Mutating a nanobody against a CinA C-terminal domain-containing protein

The target is a bacterial CinA C-terminal domain-containing protein.

Target sequence: MIEISHKLVNALKERNLTLSTAESITGGLVAKLITDIPGSSKVYLGGIVAYSPKAKIEILKIDRKIVEMLGTVDPLVAELMSTNVRNLFKSDIGLSTTGIAGPDPIEGKPGNFSKQQKLCL

Starting nanobody, numbered sequentially rather than by an antibody scheme: QVQLQESGGGLVQAGGSLRLSCAKSGRTKSFYVMGWFRQAPGKEREFVAAIRIDGDRTNYADSVKGRFTILRDKGMNTAYLQMNSLEPEDTAVYYCAALRPSPHKYRSSEFWGQGTQVTVSS

Predicted structure:
């Protein structure tokens, strides 16, 4: 994971591109992995932890009907999270993660763990 | 070209049961999800239940969990809402809805039925 973060930050620096993140189940871990890399401040603008459906609707501006009908572990919802965070931060690239860890979201443990990730340019 | 038609509404006594159906017509690419919303007089439309085509995943409003069940046929041509233990507060016009992704707008295309009245008397 640390090697991937180095590659990402370096690739962004080489291309003069900026990145933002929208996380749910990862709880800020993606942002932390990026910010741990020296020089990340030149390419990483920030992120939103949109953990609840309300945060996806009100902060990330995803249509309420979409979140209500599709739930939070859906490719379209993940795509909208990445697109809308990119627009919110005015970054070149948006990256999203979302998922459901069953009825105990505090643990986030595997079992029937579902996860969606999207990249928006 | 795509139409949604609700049926099965009516008058029922409190504690009773009712089953709504929503049939789509026309040949079209699959809906991503089908579901139900309801609107009581003087209130905003609220979500009731939805079922996704992938793995029959379902979502319910808290107010109906344990009482309502959403089902579908193969191919997502018809969605059903089984409503049990009905209460007067369930009185509303029930609308069928379906979504299809719209990649150009960052929103889904929405499709709605005309609504069917459900009235629960004391």
């Amino acid at each position: 994971m640390i090697e991937i973060s180095h590659k990402l930050v370096n690739a962004l620096k080489e291309r003069n591109l900026t990145l933002s993140t929208a996380e749910s189940i990862t709880g800020g871990l993606v942002a932390k992995l990026i910010t741990d890399i020296p020089g990340s401040s030149k390419v990483y603008l920030g992120g939103i932890v949109a953990y609840s459906p309300k945060a996806k609707i009100e902060i990330l501006k995803i249509d309420r009907k979409i979140v209500e009908m599709l739930g939070t572990v859906d490719p379209l919802v993940a795509e909208l999270m990445s697109t809308n965070v990119r627009n919110l931060f005015k970054s070149d690239i948006g990256l999203s993660t979302t998922g459901i860890a069953g009825p105990d979201p505090i643990e986030g443990k595997p079992g029937n763990f579902s996860k969606q990730q999207k990249l928006c340019l | 070209q795509v139409q949604l038609q609700e049926s099965g509404g009516g008058l029922v006594q409190a504690g009773g049961s009712l089953r709504l159906s929503c049939a789509k017509s026309g040949r079209t690419k699959s809906f991503y999800v089908m579901g139900w919303f309801r609107q009581a007089p003087g209130k905003e439309r609220e979500f009731v239940a939805a079922i996704r085509i992938d793995g029959d995943r379902t979502n319910y409003a808290d107010s109906v969990k344990g009482r309502f069940t959403i089902l579908r046929d193969k191919g997502m041509n018809t969605a059903y809402l089984q409503m049990n233990s009905l209460e007067p507060e369930d009185t509303a016009v029930y609308y069928c809805a379906a979504l299809r992704p719209s990649p150009h707008k960052y929103r889904s295309s929405e499709f709605w039925g005309q609504g069917t009245q459900v009235t629960v008397s004391s």

None of these binders was made or tested, so every structure and binding effect described here is a prediction.

Step 1 makes the mutation R52→I in the nanobody's CDR2, and the calculation favors it. The arginine lies against target L70 and forms a salt bridge with target D74. Isoleucine keeps only the L70 contact, and binder N59 loses its hydrogen bond to the backbone of target E68. A compact hydrophobic side chain may suit the leucine better, and D74 still has a partner, because binder R57 now pairs with it. This variant becomes the reference, the design on which further mutations are made and judged.

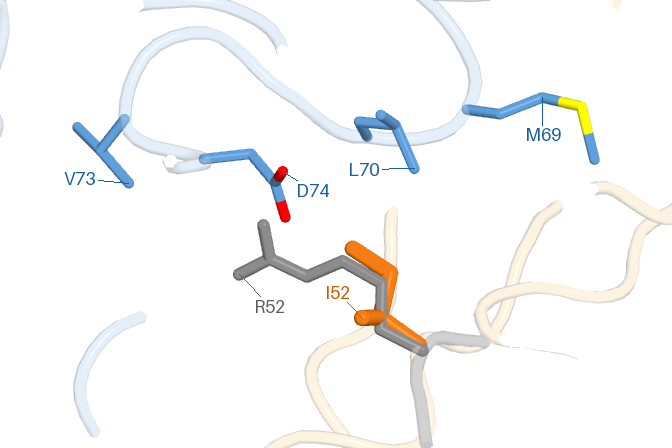
R52→I is shown near target M69, L70 and D74, with the old side chain gray, the new one orange and target residues blue. Throughout, dashed lines are the polar contacts of just the one model drawn; the text follows the consensus of the predictions, so the two can differ.

Step 2, P101→F in CDR3, comes out about level with the reference. Proline has no lasting contact with the target, whereas phenylalanine reaches target L76. Meanwhile binder A97 loses contact with target M69, so gain and loss may cancel. The mutation is not kept.

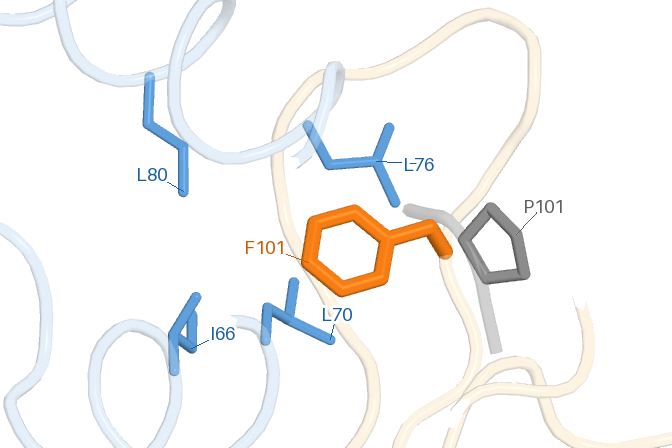
P101→F is shown with target I66, L70, L76 and L80.

Step 3 combines V33→M in CDR1 with A50→F, R57→Y and N59→A in CDR2, and is strongly disfavored. In the reference, V33 and A50 both touch target M69, N59 hydrogen-bonds to its backbone, and R57 pairs with target D74. The variant cannot be placed reliably on the target, so its contacts are unknown. Crowding around M69 and the loss of polar partners are both plausible causes.

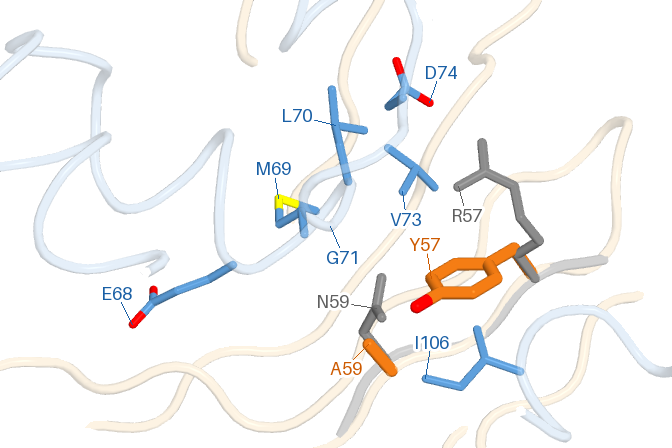
R57→Y and N59→A are overlaid on the reference pose near target M69, L70 and D74.

Step 4 tries G35→L, A50→I and Y106→Q, one in each CDR, and falls far behind in the prediction. Binder G35 grazes target M69 and A50 rests against it, while Y106 has no consistent partner. No dependable complex emerges. Larger side chains at 35 and 50 may take up room that the methionine needs.

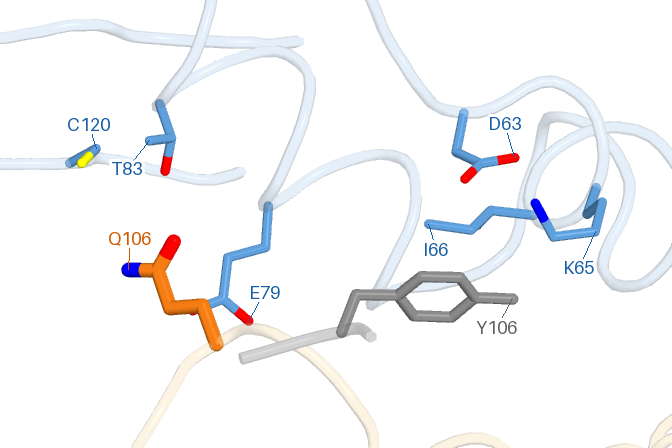
Y106→Q is overlaid on the reference pose near target D63, I66, E79 and T83.

In step 5, V33→P, G35→T, I52→T and Y106→G are heavily disfavored together. The first three replace residues touching target M69 or L70, and the binding mode becomes uncertain. Proline could distort CDR1, and threonine offers L70 less hydrophobic surface than isoleucine, but these effects cannot be separated.

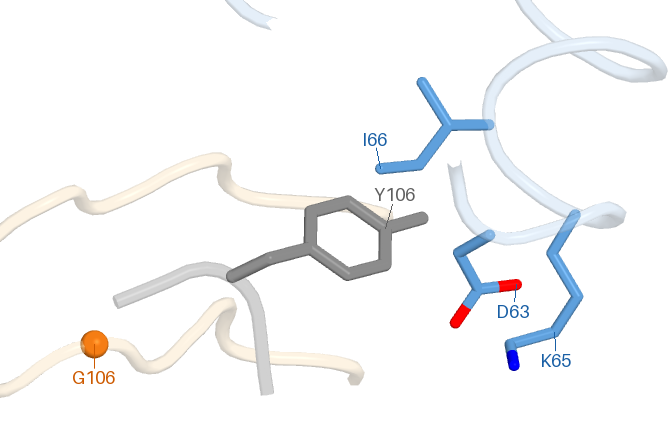
Y106→G is overlaid on the reference pose beside target D63, K65 and I66.

Step 6 introduces V33→F and I52→M along with P103→I and E110→Y in CDR3, and comes out far behind. The model finds no convincing arrangement. Phenylalanine may be too large where V33 meets target M69 and L70, and tyrosine cannot reproduce the salt bridge from E110 to target K65.

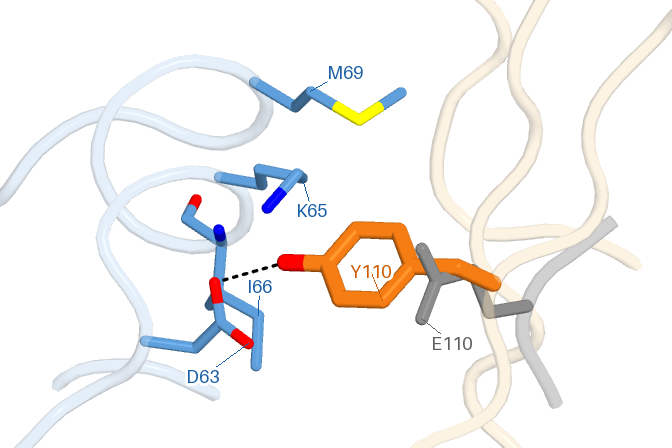
E110→Y is shown with target D63, K65, I66 and M69.

Step 7 brings N59→L together with L99→M, P103→I and Y106→I in CDR3, and the calculation strongly disfavors the set. Of the original residues, only N59 and L99 engage the target steadily, the former at the M69 backbone and the latter against M69 and L70. A leucine side chain cannot supply the asparagine's hydrogen bond, which may matter, though there is no trustworthy structure to check.

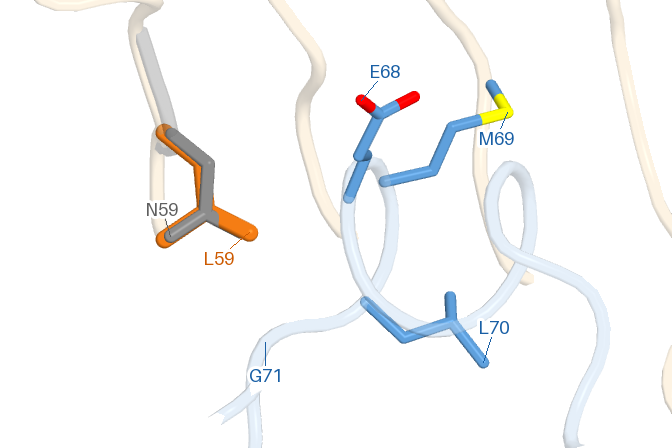
N59→L is overlaid on the reference pose near target E68, M69, L70 and G71.

With Y32→F, V33→G, A50→Q and E110→D, step 8 lands far behind. Binder Y32, in CDR1, lies against target L70 and hydrogen-bonds to target D74. Phenylalanine lacks its hydroxyl, glycine removes a side chain beside M69 and L70, and glutamine adds polar bulk by M69. Any of these might explain why the variant has no well-defined position on the target.

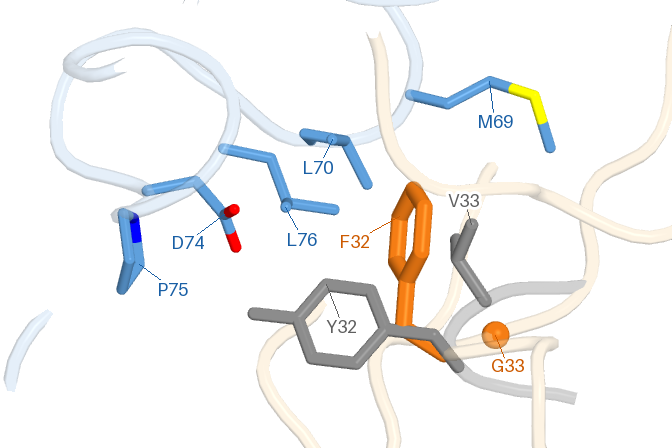
Y32→F and V33→G are overlaid on the reference pose near target M69, L70 and D74.

Step 9 makes V33→A alone, which is neither favored nor disfavored. Alanine only brushes target M69 and L70, where valine sits firmly, but binder L99 gains contact with target I66. The full bulk of valine therefore seems dispensable. The reference remains the design from step 1.

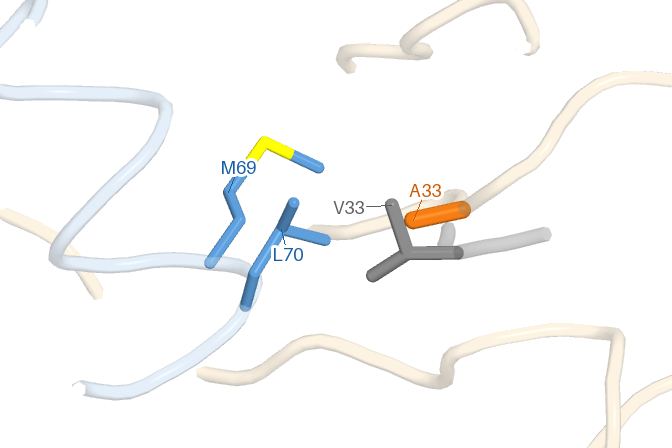
V33→A is shown beside target M69 and L70.

Step 10, comprising Y32→W, P101→K, P103→E and E110→G, comes out behind. Tryptophan keeps target L70 and reaches L76, but gives up the packing and hydrogen bond with D74. Glycine loses the salt bridge to target K65, and neither new charged residue finds a steady partner. Binder F37 gains contact with target E68, and L99 with target K65 and I66, yet the lost polar interactions may outweigh this added packing.

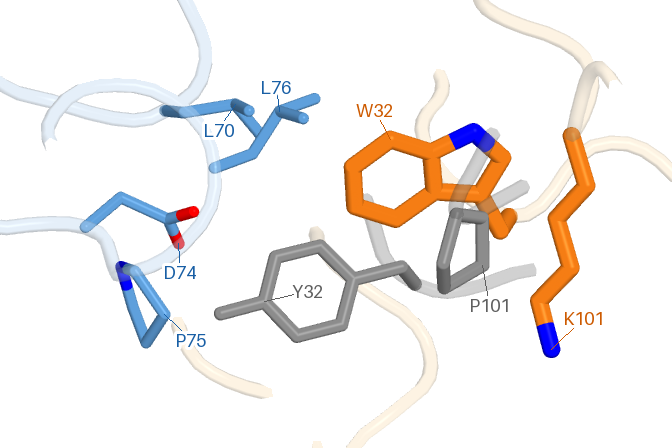
Y32→W and P101→K are shown with target L70, D74, P75 and L76.

In step 11, R57→T joins the CDR3 mutations A97→E, L99→Q and E110→Q, and the result is disfavored by a wide margin. The set removes the charges that pair with target D74 and K65, and puts polar groups where A97 and L99 meet target M69. Burying a glutamate beside methionine is likely to be costly, but the modelled complex is too uncertain to confirm a cause.

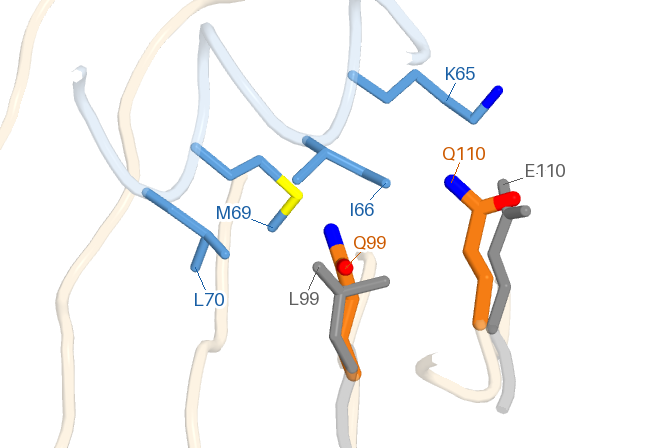
L99→Q and E110→Q are overlaid on the reference pose near target K65, I66, M69 and L70.

Step 12 applies M34→I in CDR1 with N59→T, L99→F and P101→N, and trails far behind. Binder M34 only skims target M69, while N59 bonds to its backbone and L99 presses against it. Threonine may be too short for that bond, or phenylalanine too bulky for the space. No reliable placement is available to decide.

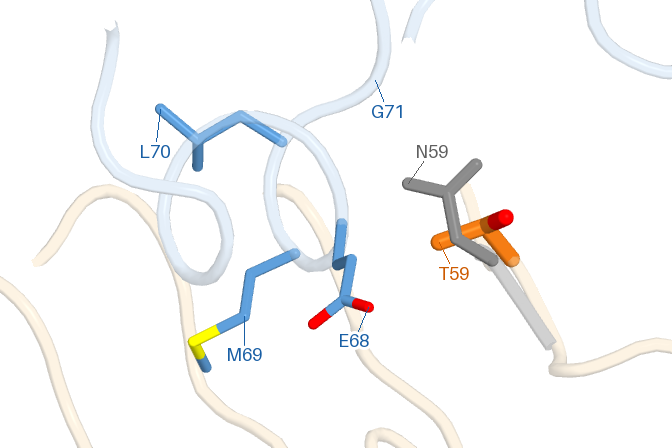
N59→T is overlaid on the reference pose near target E68, M69, L70 and G71.

Step 13, T28→N in CDR1, leaves the prediction essentially unchanged. Neither side chain holds a contact with the target, which fits a neutral exchange of small polar residues outside the interface. The reference still carries only R52→I.

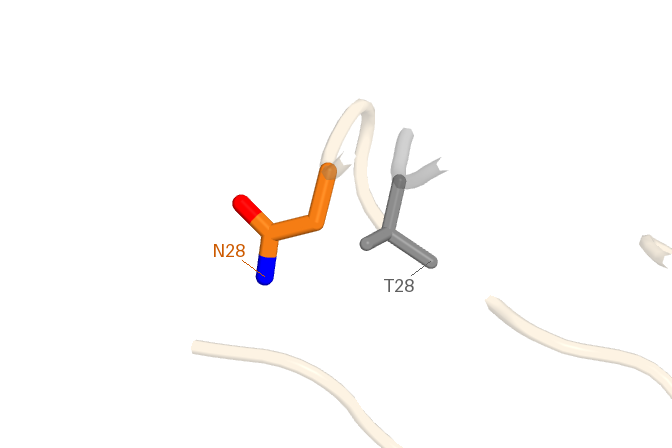
T28→N is shown with no target residue close enough to draw.

Step 14 changes CDR3 with L99→I, P101→F, Y106→G and S108→V, and comes out ahead. I99 contacts target I66 and M69, where leucine meets M69 and L70. F101 lies against target L76 and E79, and V108 lightly touches target I66, L76 and L80, both from previously unengaged positions. Position 106 still has no steady partner, and binder A97 loses its M69 contact.

Broader hydrophobic coverage of the target's helices is a reasonable explanation. Since P101→F alone is neutral in step 2, the gain appears to need at least one of its companions. All four mutations enter the new reference.

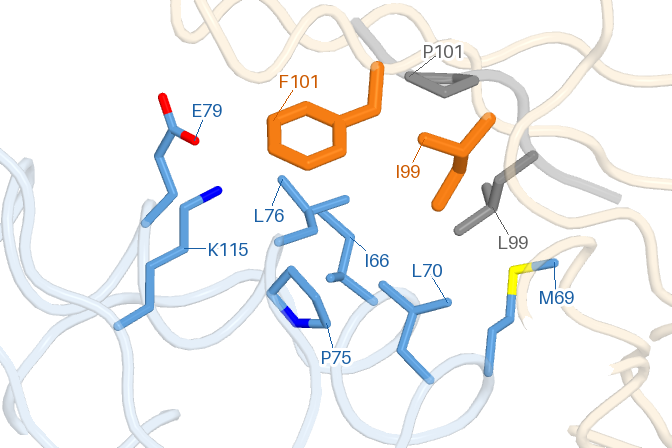
L99→I and P101→F are shown with target I66, M69, L70, L76 and E79.

Step 15 makes E110→L, and the calculation shows no clear preference. Glutamate forms a salt bridge with target K65 but also sits near the negative charge of target D63. Leucine gives up both attraction and repulsion and rests against K65, while binder A97 regains target M69. The effects may balance, and the mutation is set aside.

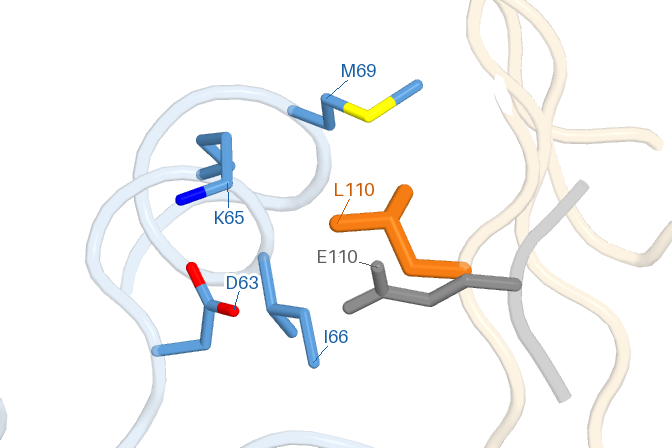
E110→L is shown with target D63, K65, I66 and M69.

Step 16 combines G35→D, R57→K, N59→L and I99→Y, and is sharply disfavored. Aspartate brings a charge close to target M69, leucine cannot hydrogen-bond to that residue's backbone as N59 does, and tyrosine may overfill the space by target I66 and M69. Lysine keeps the charge that pairs with target D74, though with different geometry. With no credible model of the complex, these remain possibilities, and the reference stands.

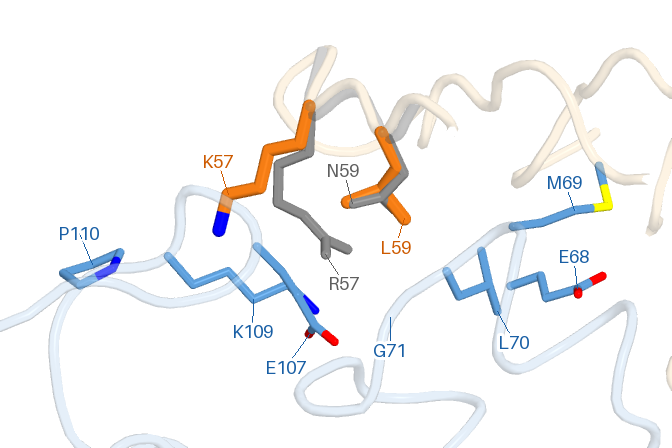
N59→L and R57→K are overlaid on the reference pose near target E68, M69, L70 and G71.

Step 17 puts T28→N, V33→A and E110→L together, and the calculation favors the combination. N28 stays clear of the target, A33 has a lighter touch than valine on target M69 and L70, and L110 trades the charge interactions for packing on target K65. Elsewhere, binder A97 regains target M69, I99 adds L70, and V108 settles against L80.

Each mutation is about neutral when tried alone, although T28→N and V33→A are tried singly only on the earlier reference. Together they may let CDR3 seat more closely, but none can take the credit individually. All three are kept.

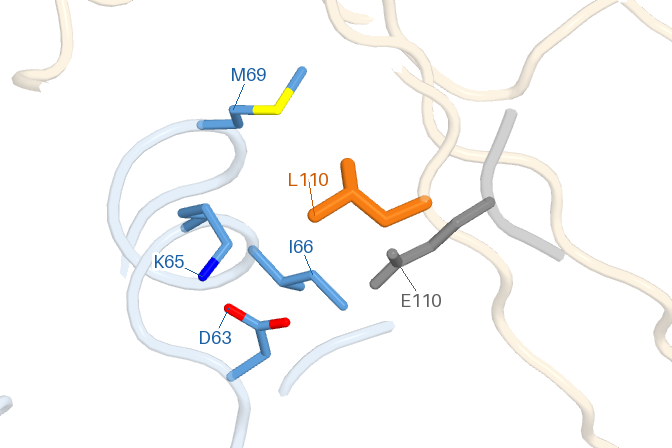
E110→L is shown beside target D63, K65, I66 and M69.

The step 17 design is the best overall and comes out far ahead of the starting nanobody, with a confidently predicted interface. It carries T28→N, V33→A, R52→I, L99→I, P101→F, Y106→G, S108→V and E110→L.

Final sequence: QVQLQESGGGLVQAGGSLRLSCAKSGRNKSFYAMGWFRQAPGKEREFVAAIIIDGDRTNYADSVKGRFTILRDKGMNTAYLQMNSLEPEDTAVYYCAAIRFSPHKGRVSLFWGQGTQVTVSS

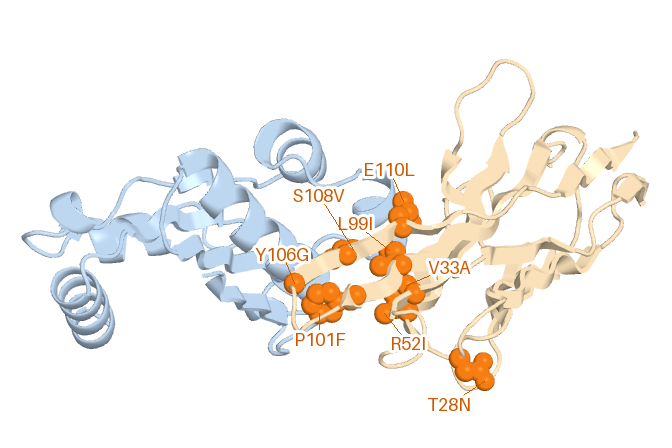
The final complex is shown with the target pale blue, the binder pale orange and the side chains that differ from the start as orange spheres.

The predictions favor a binder that surrounds target M69 and L70 with well-fitted hydrophobic side chains. Framework F37 and F47, the small A50 and A97, and the aliphatic I52 and I99 form this core, with I99 also reaching target I66. An aromatic residue at binder position 101 and valine at 108 extend the surface to target L76, E79 and L80, while L110 and framework W112 lie against target K65. The favored designs also retain polar anchors: Y32 and R57 to target D74, and N59 to the M69 backbone.

The predictions argue for keeping binder positions 33, 35 and 50 small, avoiding polar residues at 97 and polar or aromatic ones at 99, and preserving those anchors. These cautions come from groups of mutations, so each is tentative for any single position. An added contact does not by itself put a design ahead, and mutations that look neutral alone can be favored in combination.